# Reading a nanobody's interface with a rhodanese domain

The surface this nanobody covers takes in the end of a helix, the loop that leads from it into a strand, and neighbouring loops, with a mix of greasy side chains, charges and exposed backbone. It belongs to a rhodanese domain-containing protein from a Candidatus Kaiserbacteria bacterium. Every structure and binding effect described here is computed, and none should be taken for a laboratory finding.

Target sequence: MFGFSLSPKEVSVKEAFEKIGADGHILLDVRTPGEVREVCVAGSKNISLELLENALEDLRGYTSIHVLCRSGSRSAYATQILHSNGITQAKNVAGGMIAWQQESLPTTRG

Starting nanobody sequence: QVQLQESGGGLVQPGGSLRLSCAASGSFIRPYISGWYRQDPGKGRELVALITRNGIIQYAGSVKGRFTISRDNAKNTVYLEMSSLKPEDTAVYYCNAYIRLSGKPLQQFWGQGTQVTVSS

Co-folded model of the target and the binder:
């Protein structure tokens, strides 16, 4: 008798916020530069989804990666790309910027 | 208690340079995010630059290539080196930090602000 499990490949926005700045960690925003300029998480790094595969070698050096987009959809796909390339420590931020703002977590303009 | 103290503002000619400093004081000051924001009268504060404890740096597009943020952990001080200054950079500059006090979530702290005026 098991209920549904949450994916081990996800973290909440609260978990993502609390990890910013931790050793070996990056919060990766895969939205477009225009989206980031309008609103983003302070301390995140923007690498848009279409450029993600160009950054794989840089990303391998992080022991913890949280992947963020607007709603969680693009970042879930980005997480799959990272996993397919051996970067299995990557986790999707469930609910993305929408959940981030719903939880009243800090934002800035990029 | 956490206090952020800015210094280094002033009047400078277009094309000039300034260095802002922000010293943090308190028992356990370990900023996770440190940064600089600026504000024109009657407007909200906008990001200029920030640096995370593990070295991730973010700049506003309007200052990229002209401003450099850095940190001296021994002095618990964050710097903003501003070069090629323009009249549009005139603003009050605020130091900002996110600090984890023992056993608590990250909290945001602000300095009192320092005026930068770029005028001939």
């Amino acid at each position: 008798m098991f209920g549904f499990s949450l994916s081990p490949k996800e973290v909440s926005v609260k978990e993502a916020f609390e990890k910013i700045g931790a050793d070996g960690h990056i919060l990766l925003d895969v939205r477009t530069p225009g989206e980031v300029r309008e609103v983003c998480v302070a301390g995140s790094k923007n690498i848009s989804l279409e450029l993600l595969e160009n950054a794989l070698e840089d990303l391998r050096g992080y022991t913890s990666i949280h992947v963020l987009c607007r709603s969680g959809s693009r970042s879930a796909y980005a997480t799959q790309i990272l996993h397919s390339n051996g970067i299995t420590q990557a986790k999707n931020v469930a609910g993305g910027m929408i959940a981030w703002q719903q939880e009243s977590l800090p934002t800035t303009r990029g | 208690q956490v206090q952020l103290q800015e210094s280094g503002g002033g009047l400078v000619q277009p094309g000039g340079s300034l260095r802002l400093s922000c010293a943090a004081s308190g028992s356990f000051i370990r900023p996770y995010i440190s940064g600089w924001y600026r504000q024109d009268p009657g407007k909200g504060r906008e990001l200029v630059a920030l640096i995370t404890r593990n070295g991730i740096i973010q700049y506003a597009g309007s200052v990229k290539g002209r401003f450099t943020i850095s940190r001296d952990n021994a002095k618990n001080t964050v710097y903003l080196e501003m070069s090629s200054l323009k009249p549009e950079d005139t603003a009050v500059y605020y130091c900002n930090a996110y600090i984890r006090l023992s056993g608590k979530p990250l909290q945001q702290f602000w300095g009192q602000g320092t005026q930068v005026t770029v005028s001939s």

Residues are numbered sequentially along each chain, with no antibody numbering scheme. The binder reaches the target through its three loops, CDR1, CDR2 and CDR3. Each step makes one or two substitutions in the template, the best design so far, and is judged against it.

## 1. N54L+Q58T

Is N54L+Q58T predicted to leave binding intact?

Prediction: No, it impairs binding severely.

Both positions lie in the binder's CDR2. Asn54 nestles against target Gly21 and Ala22 and hydrogen-bonds to the backbone there and at His25, while Gln58 bonds to the backbone of target Gly43. Leucine has no polar side-chain atoms and threonine has a shorter reach, so either could be at fault. The variant has no reliable binding pose, and the template is kept.

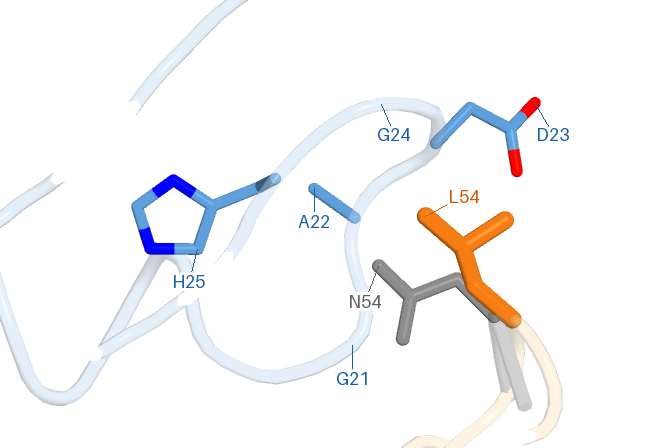
N54L, laid onto the template's pose, beside target Gly21 to His25, with the old side chain gray, the new one orange and target residues blue. Here and below, any dashes link polar atoms that lie close in one sampled model; the discussion ignores those that don't recur across predictions.

## 2. R53G

Is R53G expected to increase the binder's affinity for the target?

Prediction: No; a decrease is expected.

Arg53, in the binder's CDR2, rests against target Gly21, which the replacement glycine only grazes. Removing the side chain probably costs some packing and may also loosen the loop. The substitution is dropped.

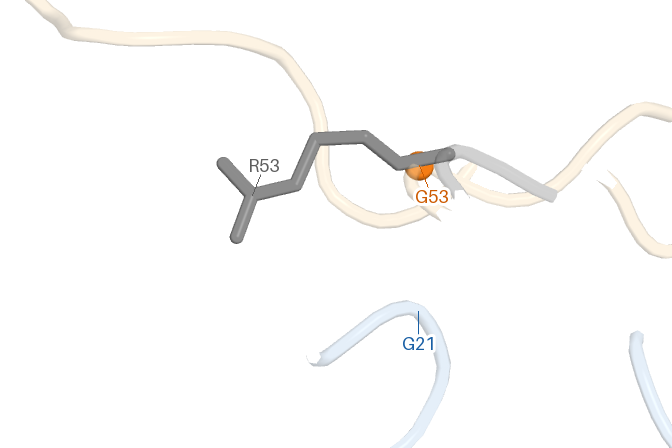
R53G beside target Gly21.

## 3. L106Y

Is the L106Y variant predicted to strengthen or weaken binding?

Prediction: It should weaken binding greatly.

The binder's Leu106, in CDR3, lies against Phe17 on the target's helix, a pairing of two hydrophobic side chains. With tyrosine, no dependable pose emerges. Either the rigid ring or its hydroxyl could be hard to accommodate, and leucine stays.

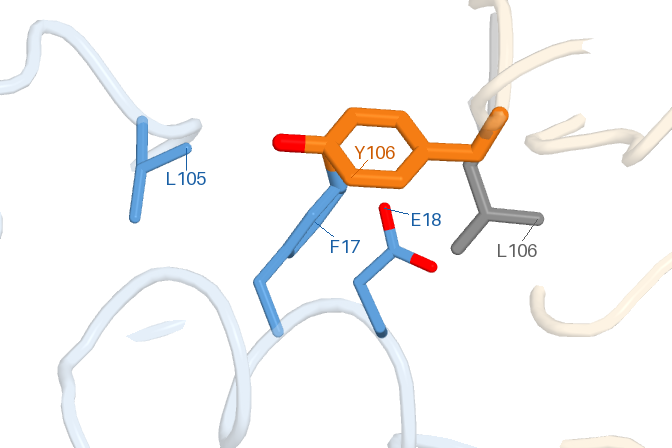
L106Y near target Phe17, Glu18 and Leu105.

## 4. R100Y

Does R100Y make this a better binder in the model?

Prediction: No, a far worse one.

Arg100, in the binder's CDR3, forms a salt bridge with target Glu18 and a hydrogen bond to its backbone. Tyrosine replaces a flexible, charged side chain with a stiff, neutral one, and the complex can no longer be placed with confidence. This step cannot separate lost polar contacts from awkward shape. The template is unchanged.

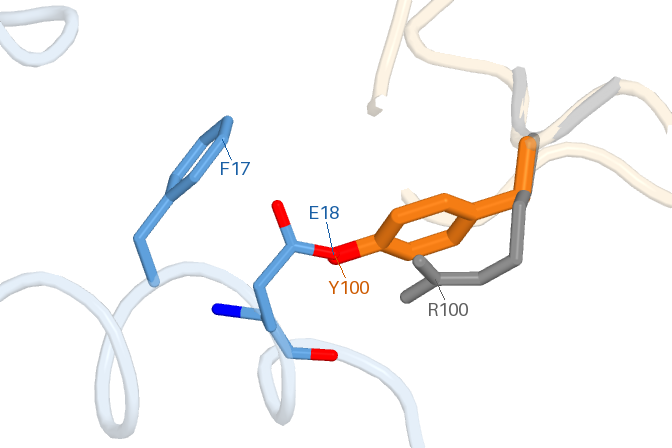
R100Y, laid onto the template's pose, beside target Phe17 and Glu18.

## 5. L106F

Is the L106F variant expected to lose affinity for the target?

Prediction: Yes, a great deal is lost.

Phenylalanine preserves the hydrophobic character of the binder's Leu106, yet the contact with target Phe17 gives way to an uncertain pose. Since this ring has no hydroxyl, the likelier problem in both this step and step 3 is aromatic bulk. Leucine is again retained.

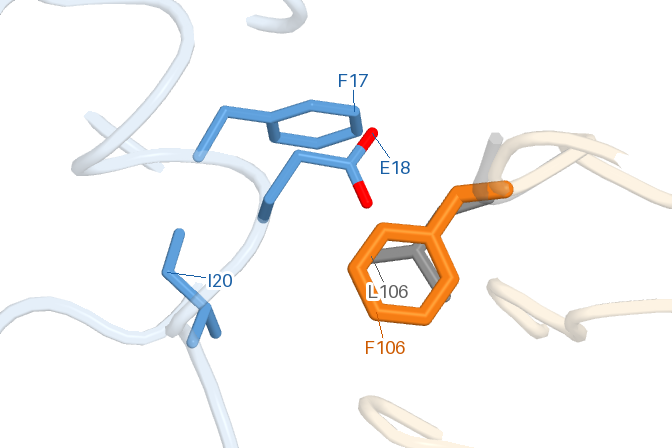
L106F near target Phe17, Glu18 and Ile20.

## 6. Q58R

Suppose someone claims that Q58R is predicted to bind better than the template. Would you agree?

Prediction: Disagree; it binds worse.

The binder's Gln58 hydrogen-bonds to the backbone of target Gly43. Arginine bonds instead to target Ser44, through both backbone and side chain, and binder Ile33 picks up a contact with target Ala42. These additions do not explain the decline, though glutamine's shorter, neutral amide may fit this loop better. Gln58 stays.

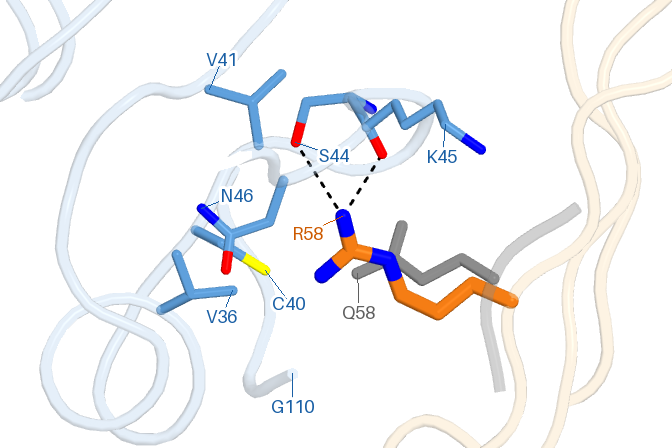
Q58R among target Cys40, Val41, Ser44, Lys45 and Asn46.

## 7. N54D

Should binding be expected to survive N54D intact?

Prediction: No, it is badly impaired.

Aspartate is almost the same shape as the binder's Asn54, but it carries a negative charge and its side chain cannot donate a hydrogen bond. That plausibly makes it a poor partner for backbone carbonyls around target Ala22 and His25, especially with Asp23 nearby. No trustworthy pose is found, and the variant is set aside.

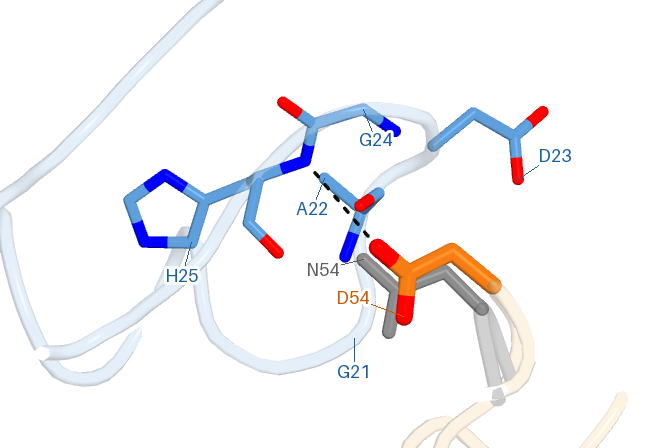
N54D beside the target stretch from Gly21 to His25.

## 8. N54H

Is an increase in affinity expected from N54H?

Prediction: No; a large decrease is expected.

Histidine can donate a hydrogen bond, but its ring is larger than the amide of the binder's Asn54, and again the pose is unresolved. Together with the leucine and aspartate variants, this suggests that the target loop around Ala22 needs a small, neutral donor. Asparagine remains.

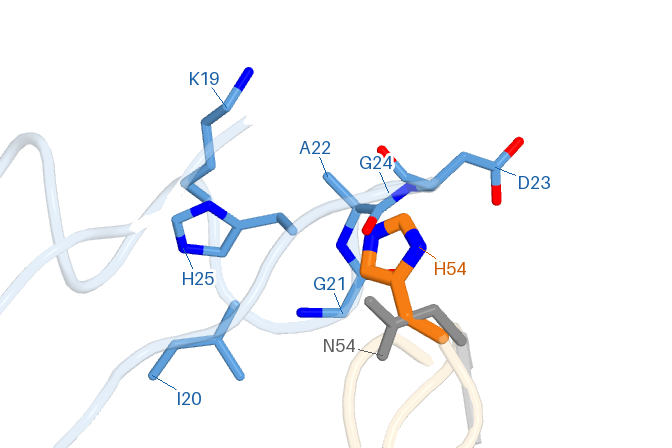
N54H, laid onto the template's pose, beside target Lys19 to His25.

## 9. S34M

Is S34M predicted to strengthen binding or to weaken it?

Prediction: It should strengthen binding greatly.

Neither serine nor methionine at this CDR1 position makes steady contact with the target. Elsewhere, however, the binder's Gln58 gains hydrogen bonds to the backbone of target Val41 and Ser44. The effect therefore appears indirect: methionine may fill space within the nanobody and help position its loops. S34M enters the template.

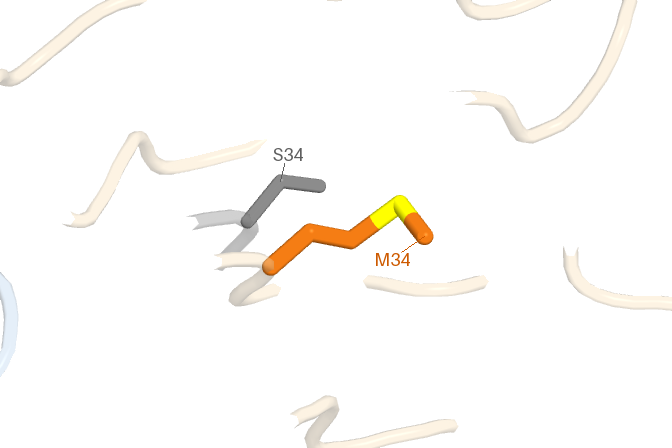
S34M, with no target residue close enough to be drawn.

## 10. Y32R+L106M

Does Y32R+L106M give a better binder in the model?

Prediction: Yes, it does.

In CDR1, the binder's Tyr32 leans on target Gly21. Arginine spreads along target Ile20, Gly21 and Ala22 and hydrogen-bonds to the backbone of Glu18 and Ile20, fitting chemistry for the end of a helix, where carbonyls are often left exposed. Binder Met106 keeps what leucine has in the template: packing against target Phe17 and Glu18, and a backbone hydrogen bond to Glu18.

Binder Ile33 and Tyr98 also gain contact with target Ala42, while binder Arg53 and Asn54 lose their hold on Gly21. The larger change in contacts is at position 32, but neither substitution is tested alone. Both are carried forward.

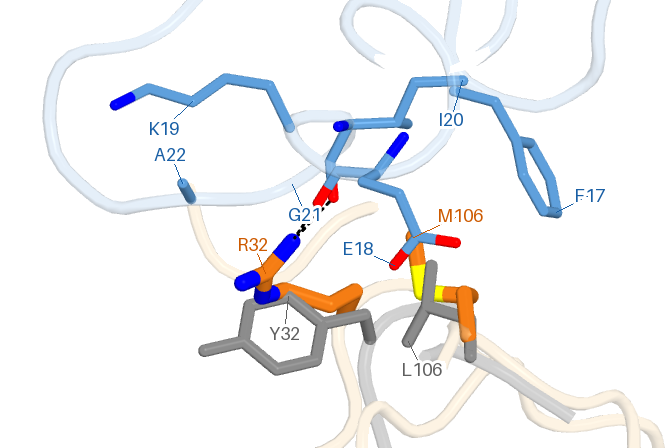
Y32R+L106M along target Phe17 to Ala22.

## 11. I56G+Y59N

Does the I56G+Y59N variant lose predicted affinity?

Prediction: Yes, affinity is lost.

In the binder's CDR2, Ile56 meets Ile26 on a target strand, and Tyr59 only brushes target Gly110. Neither replacement keeps a steady contact. Binder Gln58 also loses its bond to the backbone of target Ser44, although binder Met106 now reaches target Ile20. Losing the hydrophobic contact between the isoleucines is a plausible cause, but Y59N may contribute. Neither substitution is kept.

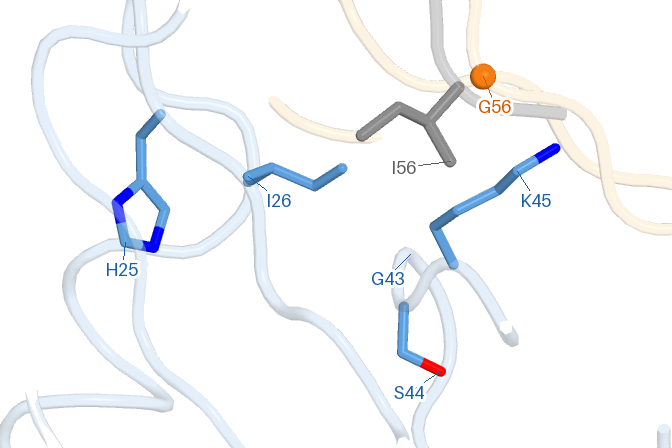
I56G near target His25, Ile26 and Gly43 to Lys45.

## 12. R32S+Y98P

The claim is that R32S+Y98P has better predicted binding than the template. Agree or disagree?

Prediction: Disagree; it binds far worse.

Serine is too short to reproduce the reach of binder Arg32 along the target's helix end. In CDR3, proline removes the Tyr98 ring that lies against target Phe17, Ala42 and Pro106, and it constrains the backbone too. Either change could account for the absence of a credible pose. The template stands.

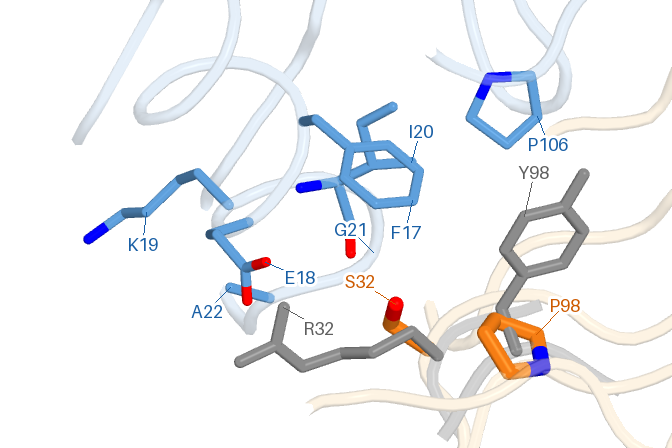
R32S+Y98P, laid onto the template's pose, near target Phe17 to Ala22 and Pro106.

## 13. R32E+T52S

Does R32E+T52S leave predicted binding intact?

Prediction: No, it impairs binding heavily.

Glutamate at binder position 32 loses arginine's backbone hydrogen bonds and only skims target Ile20 and Gly21, as might be expected of an acid facing carbonyl oxygens. In CDR2, Thr52 sits against target Gly43, whereas serine makes just a faint contact with Gly21.

Binder Gln58 and Met106 also lose hydrogen bonds to target Ser44 and Glu18, respectively. A new bond from binder Tyr37 to target Thr108, and packing of binder Asn54 against Gly21 and Ala22, evidently do not compensate. The pair is discarded, with its individual effects unresolved.

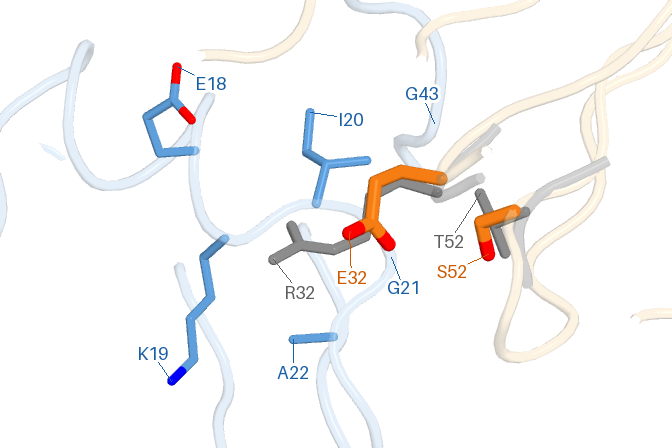
R32E+T52S near target Glu18 to Ala22 and Gly43.

## 14. I56Y+Q58S

Is I56Y+Q58S expected to raise affinity for the target?

Prediction: No; a steep fall is expected.

Tyrosine at binder position 56 leaves target Ile26 for Gly43, Ser44 and Lys45, bonding to the Ser44 backbone. Serine at 58 has no lasting contact, giving up glutamine's bonds to the backbone of target Val41, Gly43 and Ser44 and its packing against Ala42. Binder Thr52 comes away from Gly43 as well. The new ring seems a poor exchange for that network, though either substitution could be responsible. The template keeps Ile56 and Gln58.

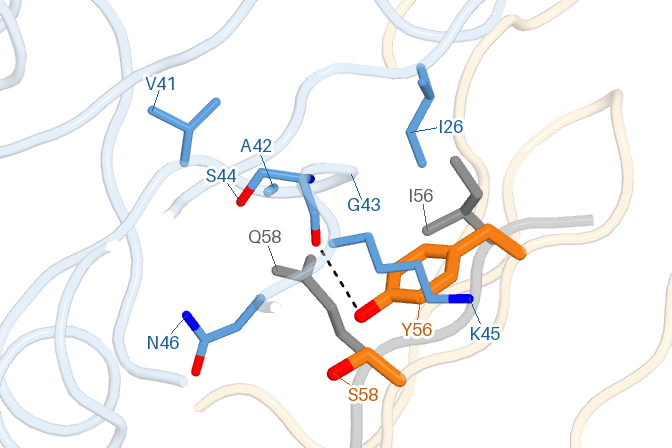
I56Y+Q58S near target Ile26 and Val41 to Asn46.

## 15. R30A+Y98R

Is the R30A+Y98R variant predicted to bind more strongly or more weakly?

Prediction: It should bind more weakly.

Alanine removes the salt bridge between Arg30, in the binder's CDR1, and target Asp23. Arginine at 98 still touches target Pro106 but lacks tyrosine's contacts with Phe17 and Ala42, suggesting that a ring covers this hydrophobic patch better. Binder Ile33 also loses target Ala42, while binder Ile56 gains target Lys45. The cost cannot be divided between the substitutions, and both are dropped.

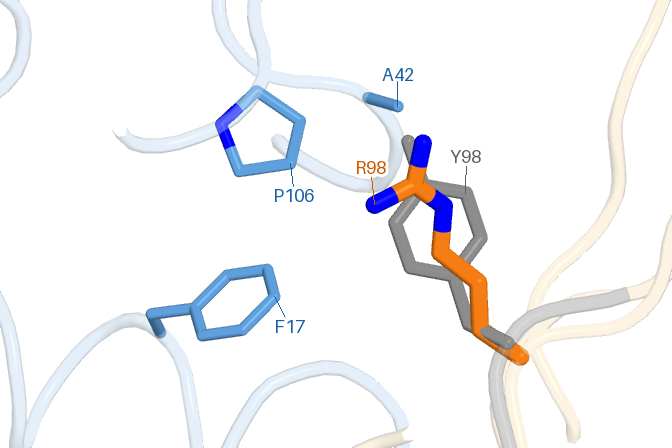
Y98R beside target Phe17, Ala42 and Pro106.

## 16. R100N

By the model's reckoning, does R100N make a better binder?

Prediction: No, it is about the same.

The salt bridge from binder Arg100 to target Glu18 becomes a hydrogen bond from asparagine. A positive charge thus appears dispensable in this template. Tyrosine's failure in step 4, on an earlier template, may owe more to its shape than to its lack of charge. With no gain, the template keeps arginine.

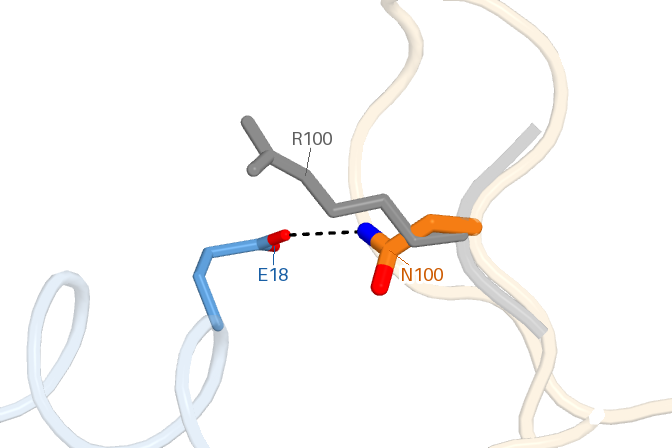
R100N beside target Glu18.

## 17. I33Y

Is I33Y expected to cost the binder affinity?

Prediction: Yes, the loss is large.

Ile33, in the binder's CDR1, lies against target Ile20 and Ala42, and tyrosine touches the same residues. The changes show up elsewhere: binder Gln58 loses its bond to the target's Ser44 backbone, and binder Tyr98 loses Ala42. The larger ring may be pushing the surrounding surfaces apart. Isoleucine stays.

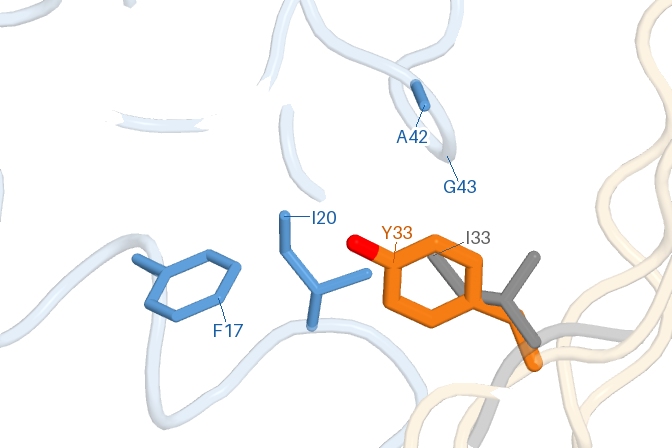
I33Y among target Phe17, Ile20, Ala42 and Gly43.

## 18. I33A+T52D

Consider the claim that I33A+T52D outdoes the template in predicted binding. Do you agree?

Prediction: Disagree; it binds much worse.

Alanine shrinks the binder's Ile33, probably leaving a gap beside target Ile20 and Ala42. Aspartate puts a charge where binder Thr52 lies close against target Gly43. No convincing pose results, and either substitution might be the cause. Neither is adopted.

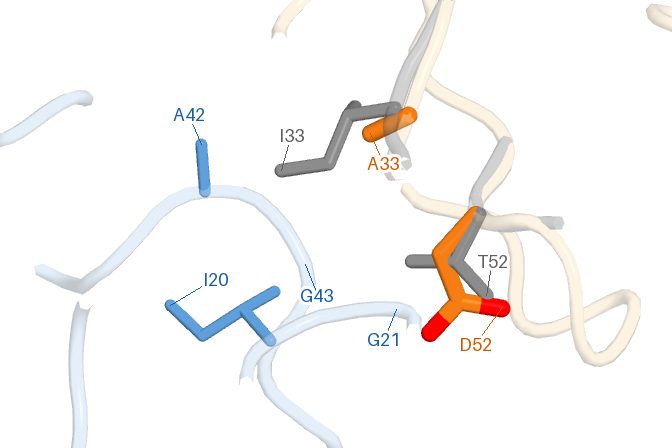
I33A+T52D, laid onto the template's pose, near target Ile20, Gly21, Ala42 and Gly43.

## The resulting design

The best design is the template from step 10, carrying Y32R+S34M+L106M. It is predicted to bind far better than the starting nanobody, and its interface is modelled with confidence.

Final nanobody sequence: QVQLQESGGGLVQPGGSLRLSCAASGSFIRPRIMGWYRQDPGKGRELVALITRNGIIQYAGSVKGRFTISRDNAKNTVYLEMSSLKPEDTAVYYCNAYIRLSGKPMQQFWGQGTQVTVSS

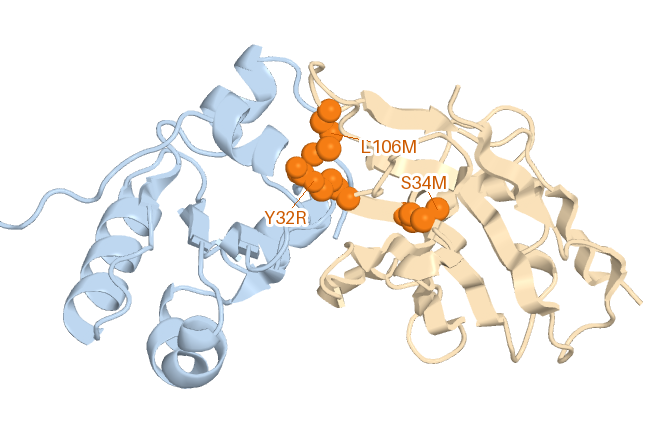
The whole final complex, with the target pale blue, the binder pale orange and the side chains that differ from the start as orange spheres.

## What this target wants from a binder

The predictions favor hydrogen-bond donors placed against the target's exposed backbone. Binder Asn54 serves His25, and Gln58 serves the loop from Val41 to Ser44; every variant that replaces either fares worse. Arg32 suits the helix end at Glu18 and Ile20, although it is only changed alongside other substitutions.

They also favor hydrophobic side chains of the right size: binder Ile33 against target Ile20 and Ala42, and leucine or methionine at 106 against Phe17. Evidence from paired substitutions supports keeping binder Tyr98 over target Phe17, Ala42 and Pro106, Ile56 against Ile26, and Thr52 against Gly43. Methionine at binder position 34 helps greatly without steady target contact.

Among the charged contacts, target Glu18 accepts either arginine or asparagine at binder position 100, while the value of binder Arg30's salt bridge to Asp23 is never isolated. The predictions argue against aromatic rings at binder positions 33, 100 and 106, aspartate or histidine at 54, glycine at 53 and arginine at 58, and, less directly, against acidic side chains at 32 and 52.